# Supplementary Note: Side-chain preferences of a helical minibinder against an HK97 gp10 family phage protein

The surface that the binder covers is a groove-like patch built from the target's first helix, the strand that follows it, and one face of a later helix. The target is an HK97 gp10 family phage protein from bacteria, possibly a single domain of it. The binder is an 89-residue minibinder that meets this patch with two helices. Everything reported here, structures and effects alike, is computed from a structural model and plausible, but has not been tested by experiment.

Target sequence: MKAIDQSLENLLDLNGERIVIDESLGLWVKFEVIKTSNRHQGIKYSLTLHDKSKKRIMGFDNSHEIEYGAKRGVRPERTFDHWHYDENDKGRPYHYINPGQLLEDFWKEVDKRVEALKESK

Starting binder sequence: MSREERRRRLREIRRERREQRRAYRRVLRILRRILRRLAEALEAGEGDEEEIAEILEEYEVALDHLRRVRAAARRNGAALDEEEEALAQ

Predicted complex (target, then binder):
Amino acid sequence: MKAIDQSLENLLDLNGERIVIDESLGLWVKFEVIKTSNRHQGIKYSLTLHDKSKKRIMGFDNSHEIEYGAKRGVRPERTFDHWHYDENDKGRPYHYINPGQLLEDFWKEVDKRVEALKESK
Amino acid sequence: MSREERRRRLREIRRERREQRRAYRRVLRILRRILRRLAEALEAGEGDEEEIAEILEEYEVALDHLRRVRAAARRNGAALDEEEEALAQ
Repeated sequence: MKAIDQSLENLLDLNGERIVIDESLGLWVKFEVIKTSNRHQGIKYSLTLHDKSKKRIMGFDNSHEIEYGAKRGVRPERTFDHWHYDENDKGRPYHYINPGQLLEDFWKEVDKRVEALKESK
Repeated sequence: MSREERRRRLREIRRERREQRRAYRRVLRILRRILRRLAEALEAGEGDEEEIAEILEEYEVALDHLRRVRAAARRNGAALDEEEEALAQ
């Protein structure tokens, strides 16, 4: 079995996991990962951070295509894999080499967002 | 609190505990898969240093996930125990 396939199995095992990470701030994360032939590397994923109102306040996903980087004289980049820095961000291209990197990057952004929220209190 | 609100909250507490247990079991399954993969790579005898390094990186990521699941379970478990105790009074 190829190494990438075993790493994908790890992500697939997380499908449906929800974890309350800060009860007082009402913060929780959700993992959705399913097999599909319609995406590069064979998965459709959504790794998201939510608040009490169930609003997504940060996330990594490939559920829909975005356009990024439109400038005068420059064609925008079209991509499915992207991430959202906050609830207002329409998405930025995201690229990972292996599925472990995706999970690691997600947790790093969770930490950054949680820290920012605690400092504003 | 009405009796119906109390029953609803107790059901939510039980659901949250089940979700914590499932998250713990998922990461243990992931860790076992990674360790099996490492053993296979070492038994192959040709030792691709890059492959072994990649497996070890995945192991560290999975351990970090486990730590977060355990920390969340401890925080939620304590809060749920306190709430469940209050509902019993």

The target's first helix offers a mixed surface: Leu14 is greasy, Ser7 and Asn10 are polar, and Glu9 and Asp13 are acidic. The strand from Gly16 to Asp22 runs alongside, and the later helix contributes Leu103, Glu104, Trp107 and Asp111. In the starting model, helix 1 of the binder places Arg33 against Glu9 and Asp13, and Ile30 against Asn10, Asp13 and Leu14. Helix 2 sets His65 among Leu14, Phe31, Leu103 and Trp107. Each mutant below is compared with the working design, the best version reached so far.

1. Mutant 1 carries R68M, on helix 2 of the binder. With this mutation the binder is predicted to bind the target less readily, so the working design is unchanged. Arg68 lies along the target's Trp107 and forms a salt bridge with Asp111. Met68 still touches both residues, but a neutral, nonpolar side chain cannot pair with the acid. Loss of that charge pairing is the likely reason for the decline, although binder Arg26 also gives up a hydrogen bond to the backbone of Asp13.

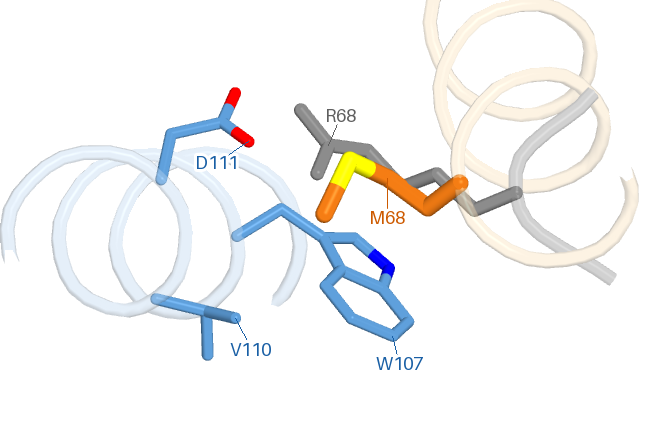
Close-up of R68M, with the old side chain in gray, the new one in orange, and target residues Trp107, Val110 and Asp111 in blue. Here and below, any dashes link polar atoms that lie close in one sampled model; a bond that most other predictions lack is treated as absent in the text.

2. Mutant 2 combines R37Y on helix 1 with A62M on helix 2. Predicted binding to the target, given both mutations, rises by a large margin, and the pair enters the working design. Arg37 rests on the target's Ala3 and Gln6; Tyr37 instead contacts Met1 and Gln6 and hydrogen-bonds to Glu9. Ala62 has no lasting contact, whereas Met62 reaches Leu14. A plausible reading is that the larger nonpolar side chain at 62 and the aromatic one at 37 both add useful contact, but the two effects are not separated. The gain comes despite the loss of the salt bridge between binder Arg29 and target Asp13.

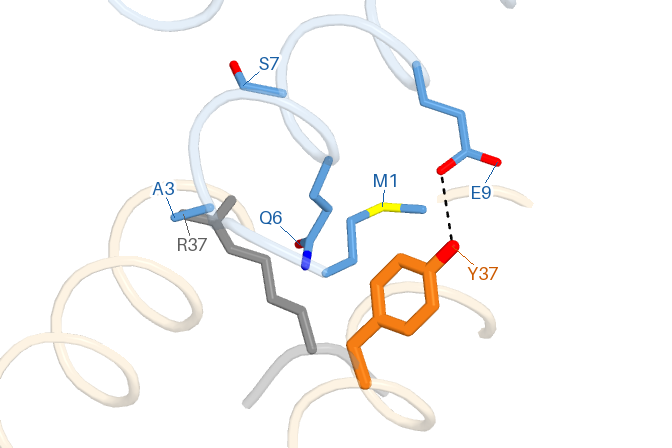
Close-up of R37Y, with target residues Met1, Ala3, Gln6, Ser7 and Glu9.

3. Mutant 3 pairs E16R with I30L, both on helix 1. On this binder, the two together are expected to loosen the grip on the target, and the working design stays in place. Glu16 sits against Val20 with its charge uncomfortably near the target's Glu23. Arg16 forms a salt bridge with Glu23, but binder Arg9 loses its own bridge to that same residue, so the exchange may bring little net benefit. Leu30 keeps Asp13 but loses the contacts that Ile30 makes with Asn10 and Leu14. Which mutation costs more cannot be told.

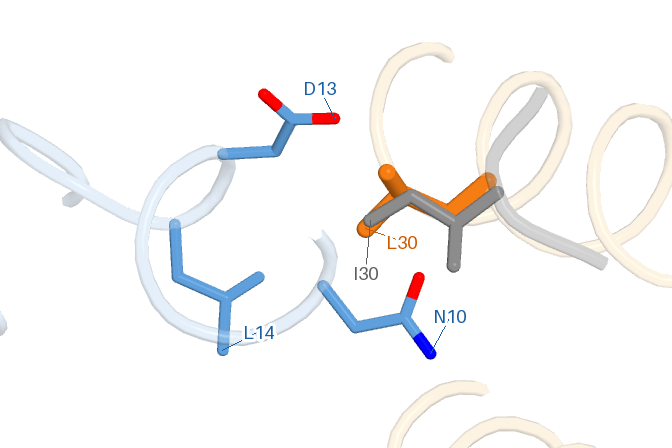
Close-up of I30L, with target residues Asn10, Asp13 and Leu14.

4. Mutant 4 joins I30V on helix 1 to R68L on helix 2. Together they leave the binder's modelled hold on the target much looser than that of the working design, which is kept. Val30, one carbon smaller than Ile30, still touches Asn10 and Asp13 but no longer Leu14. Leu68 remains against Trp107 but has no charge to offer Asp111. The missing salt bridge may well contribute, as it may with Met at this position, though the double mutant does not isolate it.

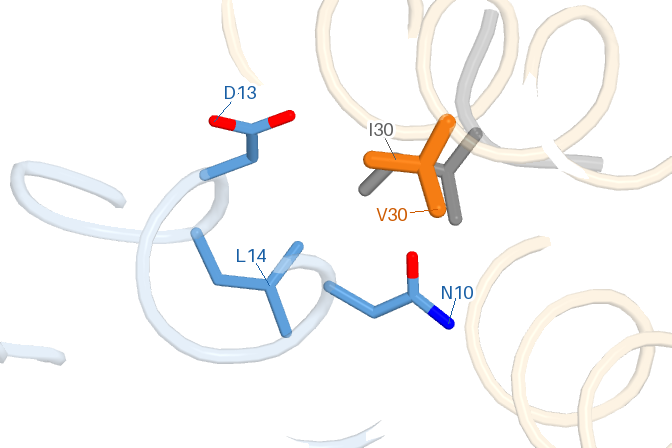
Close-up of I30V, with target residues Asn10, Asp13 and Leu14.

5. Mutant 5 brings together R33H on helix 1 and M62F on helix 2. The double variant is predicted to bind about as tightly as the working design and is not carried forward. Arg33 forms salt bridges with Glu9 and Asp13 and a hydrogen bond with Asn10; His33 only grazes Gln6 and Asp13. Phe62, in contrast, extends the Leu14 contact of Met62 to Asn10 and Leu103. The broader nonpolar contact may offset the lost charge pairing, but this remains a guess while the mutations are combined.

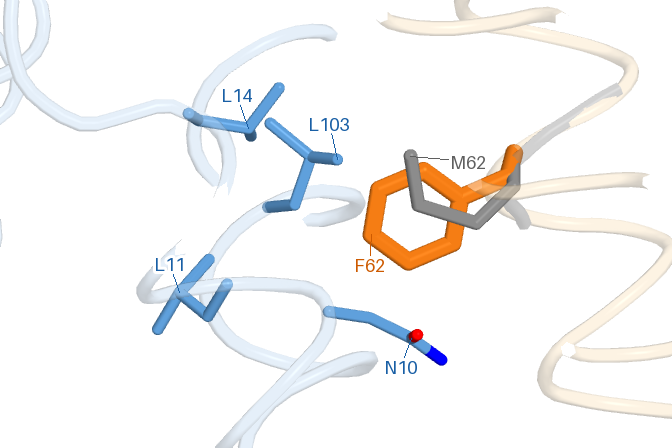
Close-up of M62F, with target residues Asn10, Leu11, Leu14 and Leu103.

6. Mutant 6 carries A72V alone, on helix 2. With it, the binder is predicted to bind the target less readily, and the working design stands. Ala72 and Val72 both touch the target's Ile21, so the direct contact is not lost. What disappears is a hydrogen bond from nearby Asn76 to the backbone of Glu23. The extra bulk of valine may disturb this closely fitted stretch.

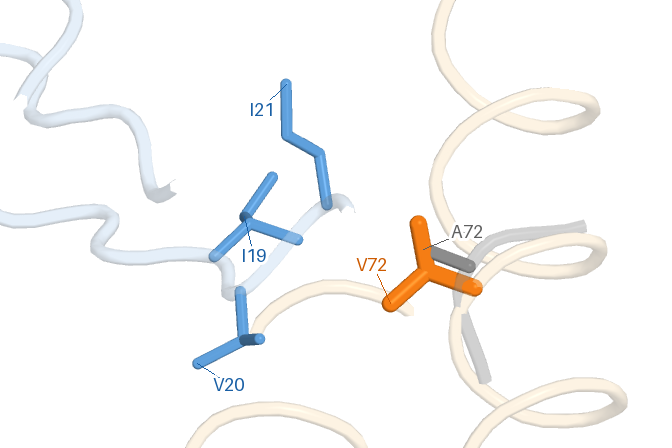
Close-up of A72V, with target residues Ile19, Val20 and Ile21.

7. Mutant 7 carries E58N alone, on helix 2. Computed binding to the target, given this mutation, rises plainly, and Asn58 joins the working design. Glu58 hydrogen-bonds to Ser7 and Asn10; Asn58 stays against Ser7 but hydrogen-bonds to the backbone of Ala3. Around it, binder Glu51 also gains a hydrogen bond to the Ala3 backbone, while Ile34 and Met62 both come to touch Asn10. A shorter, uncharged polar side chain seems to suit this part of the target, even though Tyr37 loses Met1 and Glu54 loses Ala3.

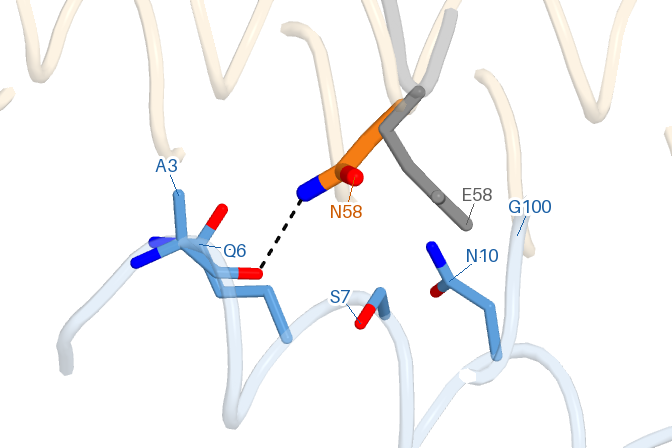
Close-up of E58N, with target residues Ala3, Gln6, Ser7, Asn10 and Gly100.

8. Mutant 8 carries R9Y, near the start of helix 1. On this binder, the mutation is predicted to leave binding as tight as before, and the working design is retained. Arg9 forms a salt bridge with the target's Glu23, while Tyr9 finds no lasting partner. Binder Ala79 now touches Glu23, but the simplest inference is that the Arg9 bridge adds little.

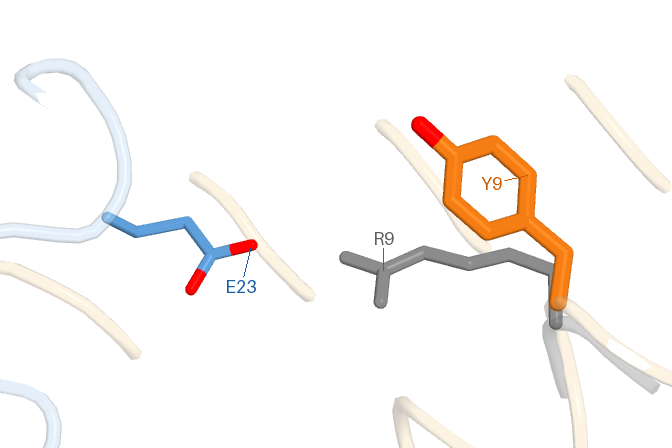
Close-up of R9Y, with target residue Glu23.

9. Mutant 9 carries R68H, on helix 2. It leaves the binder's expected hold on the target as it was, and Arg68 remains in the working design. His68 keeps the contact with Trp107 and replaces the salt bridge to Asp111 with a hydrogen bond. Retaining a polar partner for the acid probably explains why histidine is tolerated.

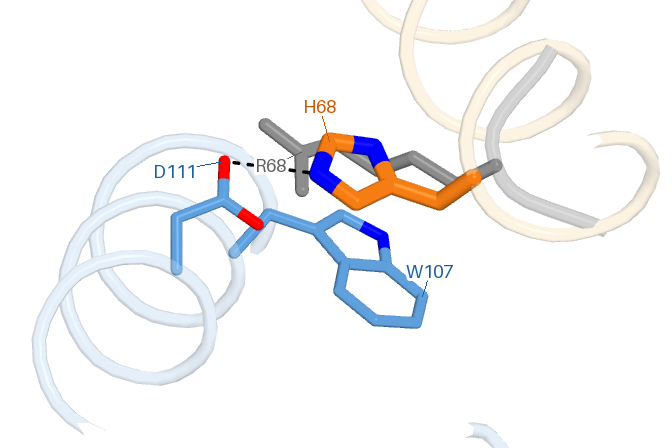
Close-up of R68H, with target residues Trp107 and Asp111.

10. Mutant 10 carries E19D, on helix 1. Taken alone, this variant may well bind as tightly as the working design, according to the model, and is not adopted. Glu19 only brushes the target's Arg18, and Asp19 does much the same to Glu17 and Arg18. The charge is unchanged and the contact slight in both cases, which fits the flat result.

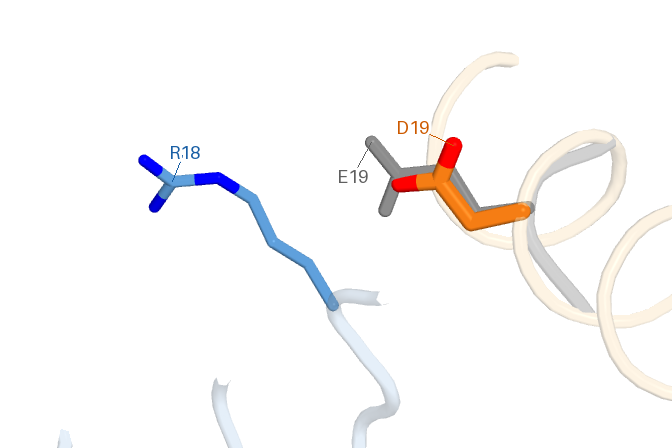
Close-up of E19D, with target residue Arg18.

11. Mutant 11 carries R75H, on helix 2. With His75 the binder is predicted to bind the target as before, and the working design keeps Arg75. Arg75 hydrogen-bonds to the backbone of Ile21 and lies against Asp22; His75 stays beside Asp22 and hydrogen-bonds to it instead. One polar contact appears to stand in for another.

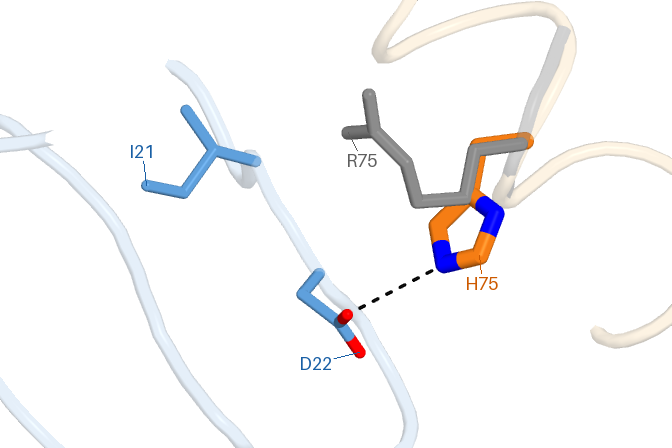
Close-up of R75H, with target residues Ile21 and Asp22.

12. Mutant 12 combines G45E, in the loop between the helices, with R68H on helix 2. Predicted binding, given both, stays level, and neither is carried forward. Neither Gly45 nor Glu45 has a lasting contact with the target, so little effect is expected there. His68 again touches Trp107 and hydrogen-bonds to Asp111 in place of the arginine's salt bridge.

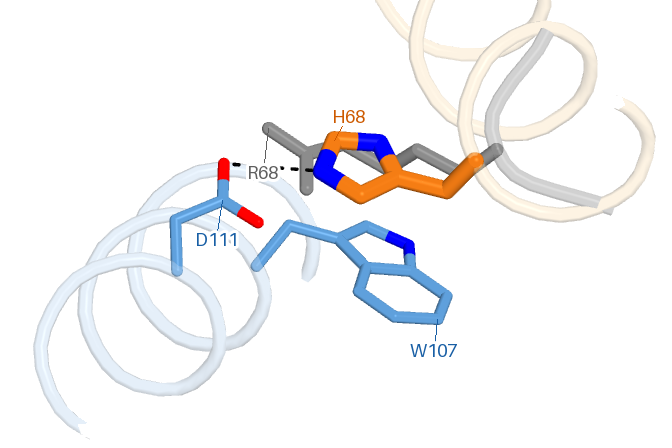
Close-up of R68H in the double mutant with G45E, with target residues Trp107 and Asp111.

13. Mutant 13 carries I55S, on helix 2. On this binder, the mutation is predicted to make no real difference to binding, and Ile55 stays in the working design. Ile55 only skims Ala3 and Gln6, while Ser55 hydrogen-bonds to Gln6, as Asn58 now does too. Against this, Tyr37 loses both Gln6 and its hydrogen bond to Glu9. These gains and losses may cancel.

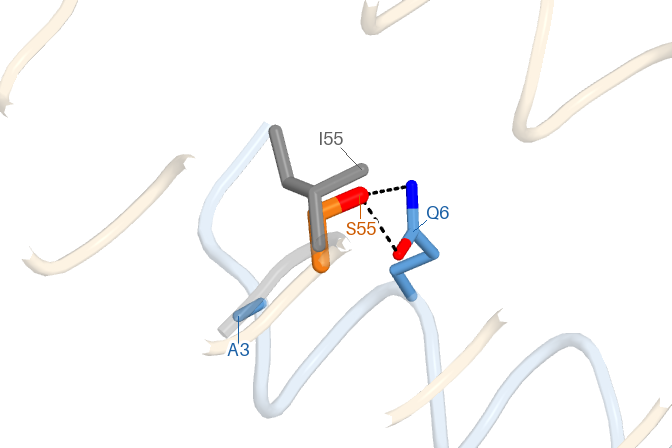
Close-up of I55S, with target residues Ala3 and Gln6.

14. Mutant 14 pairs M62Q with R68H, both on helix 2. Together they leave the modelled hold on the target as it was, and the working design is unaltered. Met62 sits firmly against Asn10, Leu14 and Leu103; Gln62 meets the same three only lightly. His68 keeps Trp107 and Asp111, and Ile30 regains Leu14, which may help make up for the weaker contact at 62.

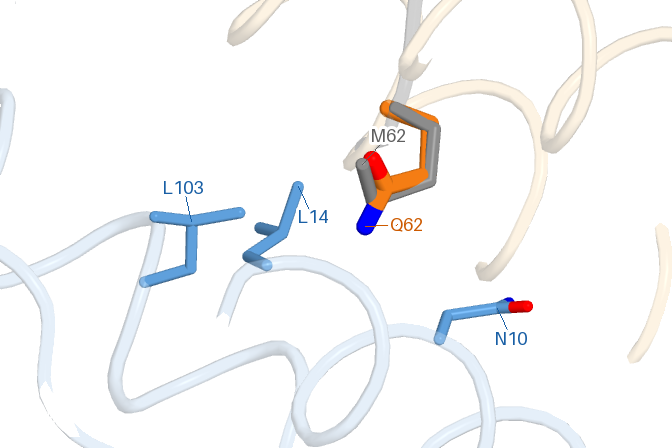
Close-up of M62Q, with target residues Asn10, Leu14 and Leu103.

15. Mutant 15 carries I34V, on helix 1. Taken alone, this variant is predicted to bind as tightly as the working design, which keeps Ile34. The smaller valine merely grazes Asn10, where isoleucine makes fuller contact. That single contact therefore seems to matter little.

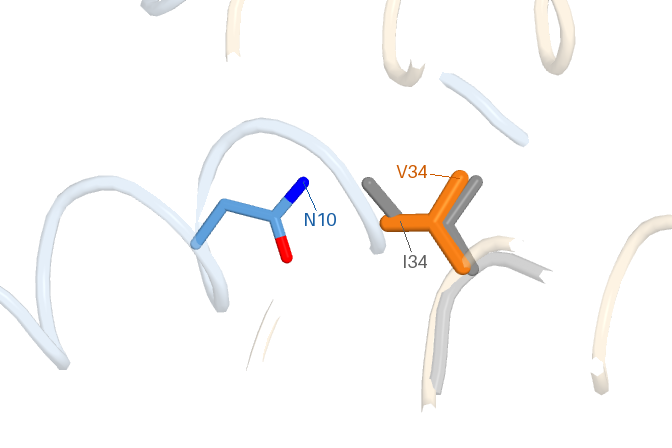
Close-up of I34V, with target residue Asn10.

16. Mutant 16 carries R75E, on helix 2. With the charge reversed, the binder is still predicted to bind the target as before, and Arg75 is retained. Glu75 loses both the hydrogen bond to the Ile21 backbone and the contact with Asp22. As histidine is also tolerated here, the side chain at 75 probably contributes little.

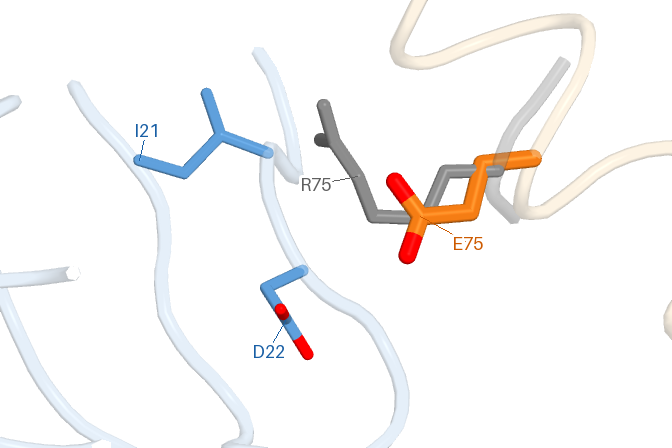
Close-up of R75E, with target residues Ile21 and Asp22.

17. Mutant 17 joins R26P to R33K, both on helix 1. Predicted binding, given the two, stays level, and the working design does not change. Arg26 has hydrogen bonds to the backbone of Asp13 and Asn15 and a salt bridge with Glu17; Pro26 keeps only a contact with Glu17. Lys33 retains the salt bridge with Asp13 but not the one with Glu9. The contacts do not explain why so much can go at no predicted cost, and since proline usually disrupts helices, this result deserves caution.

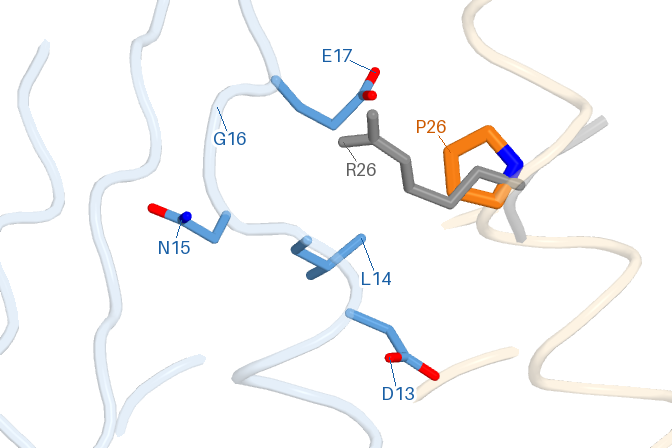
Close-up of R26P, with target residues Asp13, Leu14, Asn15, Gly16 and Glu17.

18. Mutant 18 combines I30V with Y37F, both on helix 1. On this binder, the pair is expected to bind the target just as tightly as the working design, and it is not adopted. Val30 keeps the contacts of Ile30 with Asn10 and Asp13. Phe37 lacks the hydroxyl and loses the hydrogen bond to Glu9, but it touches Met1 and Lys2 as well as Gln6. The added contact may compensate for the lost bond.

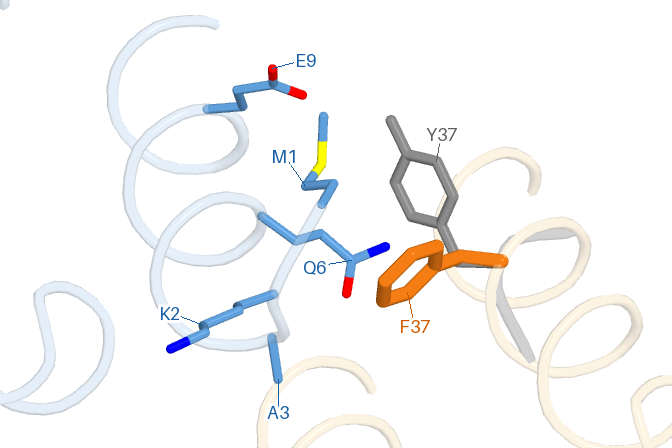
Close-up of Y37F, with target residues Met1, Lys2, Ala3, Gln6 and Glu9.

The best design overall is the working design set by mutant 7, which carries R37Y, A62M and E58N. It is predicted to bind far more tightly than the starting binder.

Final binder sequence: MSREERRRRLREIRRERREQRRAYRRVLRILRRILRYLAEALEAGEGDEEEIAEILENYEVMLDHLRRVRAAARRNGAALDEEEEALAQ

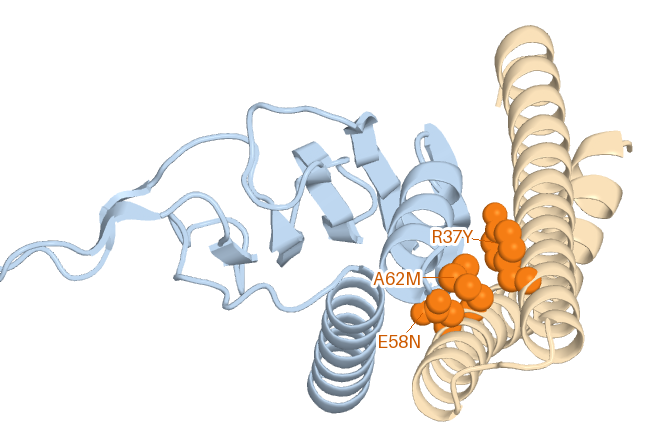
The whole final complex, with the target in pale blue, the binder in pale orange, and the side chains that differ from the start as orange spheres.

What this target wants from a binder, as far as the predictions show, is a nonpolar core with polar partners around it. Position 62 faces Asn10, Leu14 and Leu103, and a sizeable side chain such as methionine is favored, although phenylalanine and glutamine hold level in double mutants. Position 37, near Gln6 and Glu9, appears to suit an aromatic residue; its gain arrived together with Met62, so the credit is shared. Position 58 favors a short, neutral polar side chain, asparagine over glutamate, beside Ser7 and the Ala3 backbone. Position 68 needs a side chain that can lie on Trp107 and also satisfy Asp111: arginine and histidine serve, whereas methionine is predicted to weaken binding and leucine appears in a much weaker double mutant. Position 72 is best kept small, as alanine. At position 30, valine is tolerated in one pairing, so the weaker results there cannot be pinned on that residue. Positions 9, 19, 34, 55 and 75 look permissive, and are poor places to seek large gains by the changes described here. The predictions advise most clearly against removing the polar partner of Asp111 and against adding bulk beside Ile21.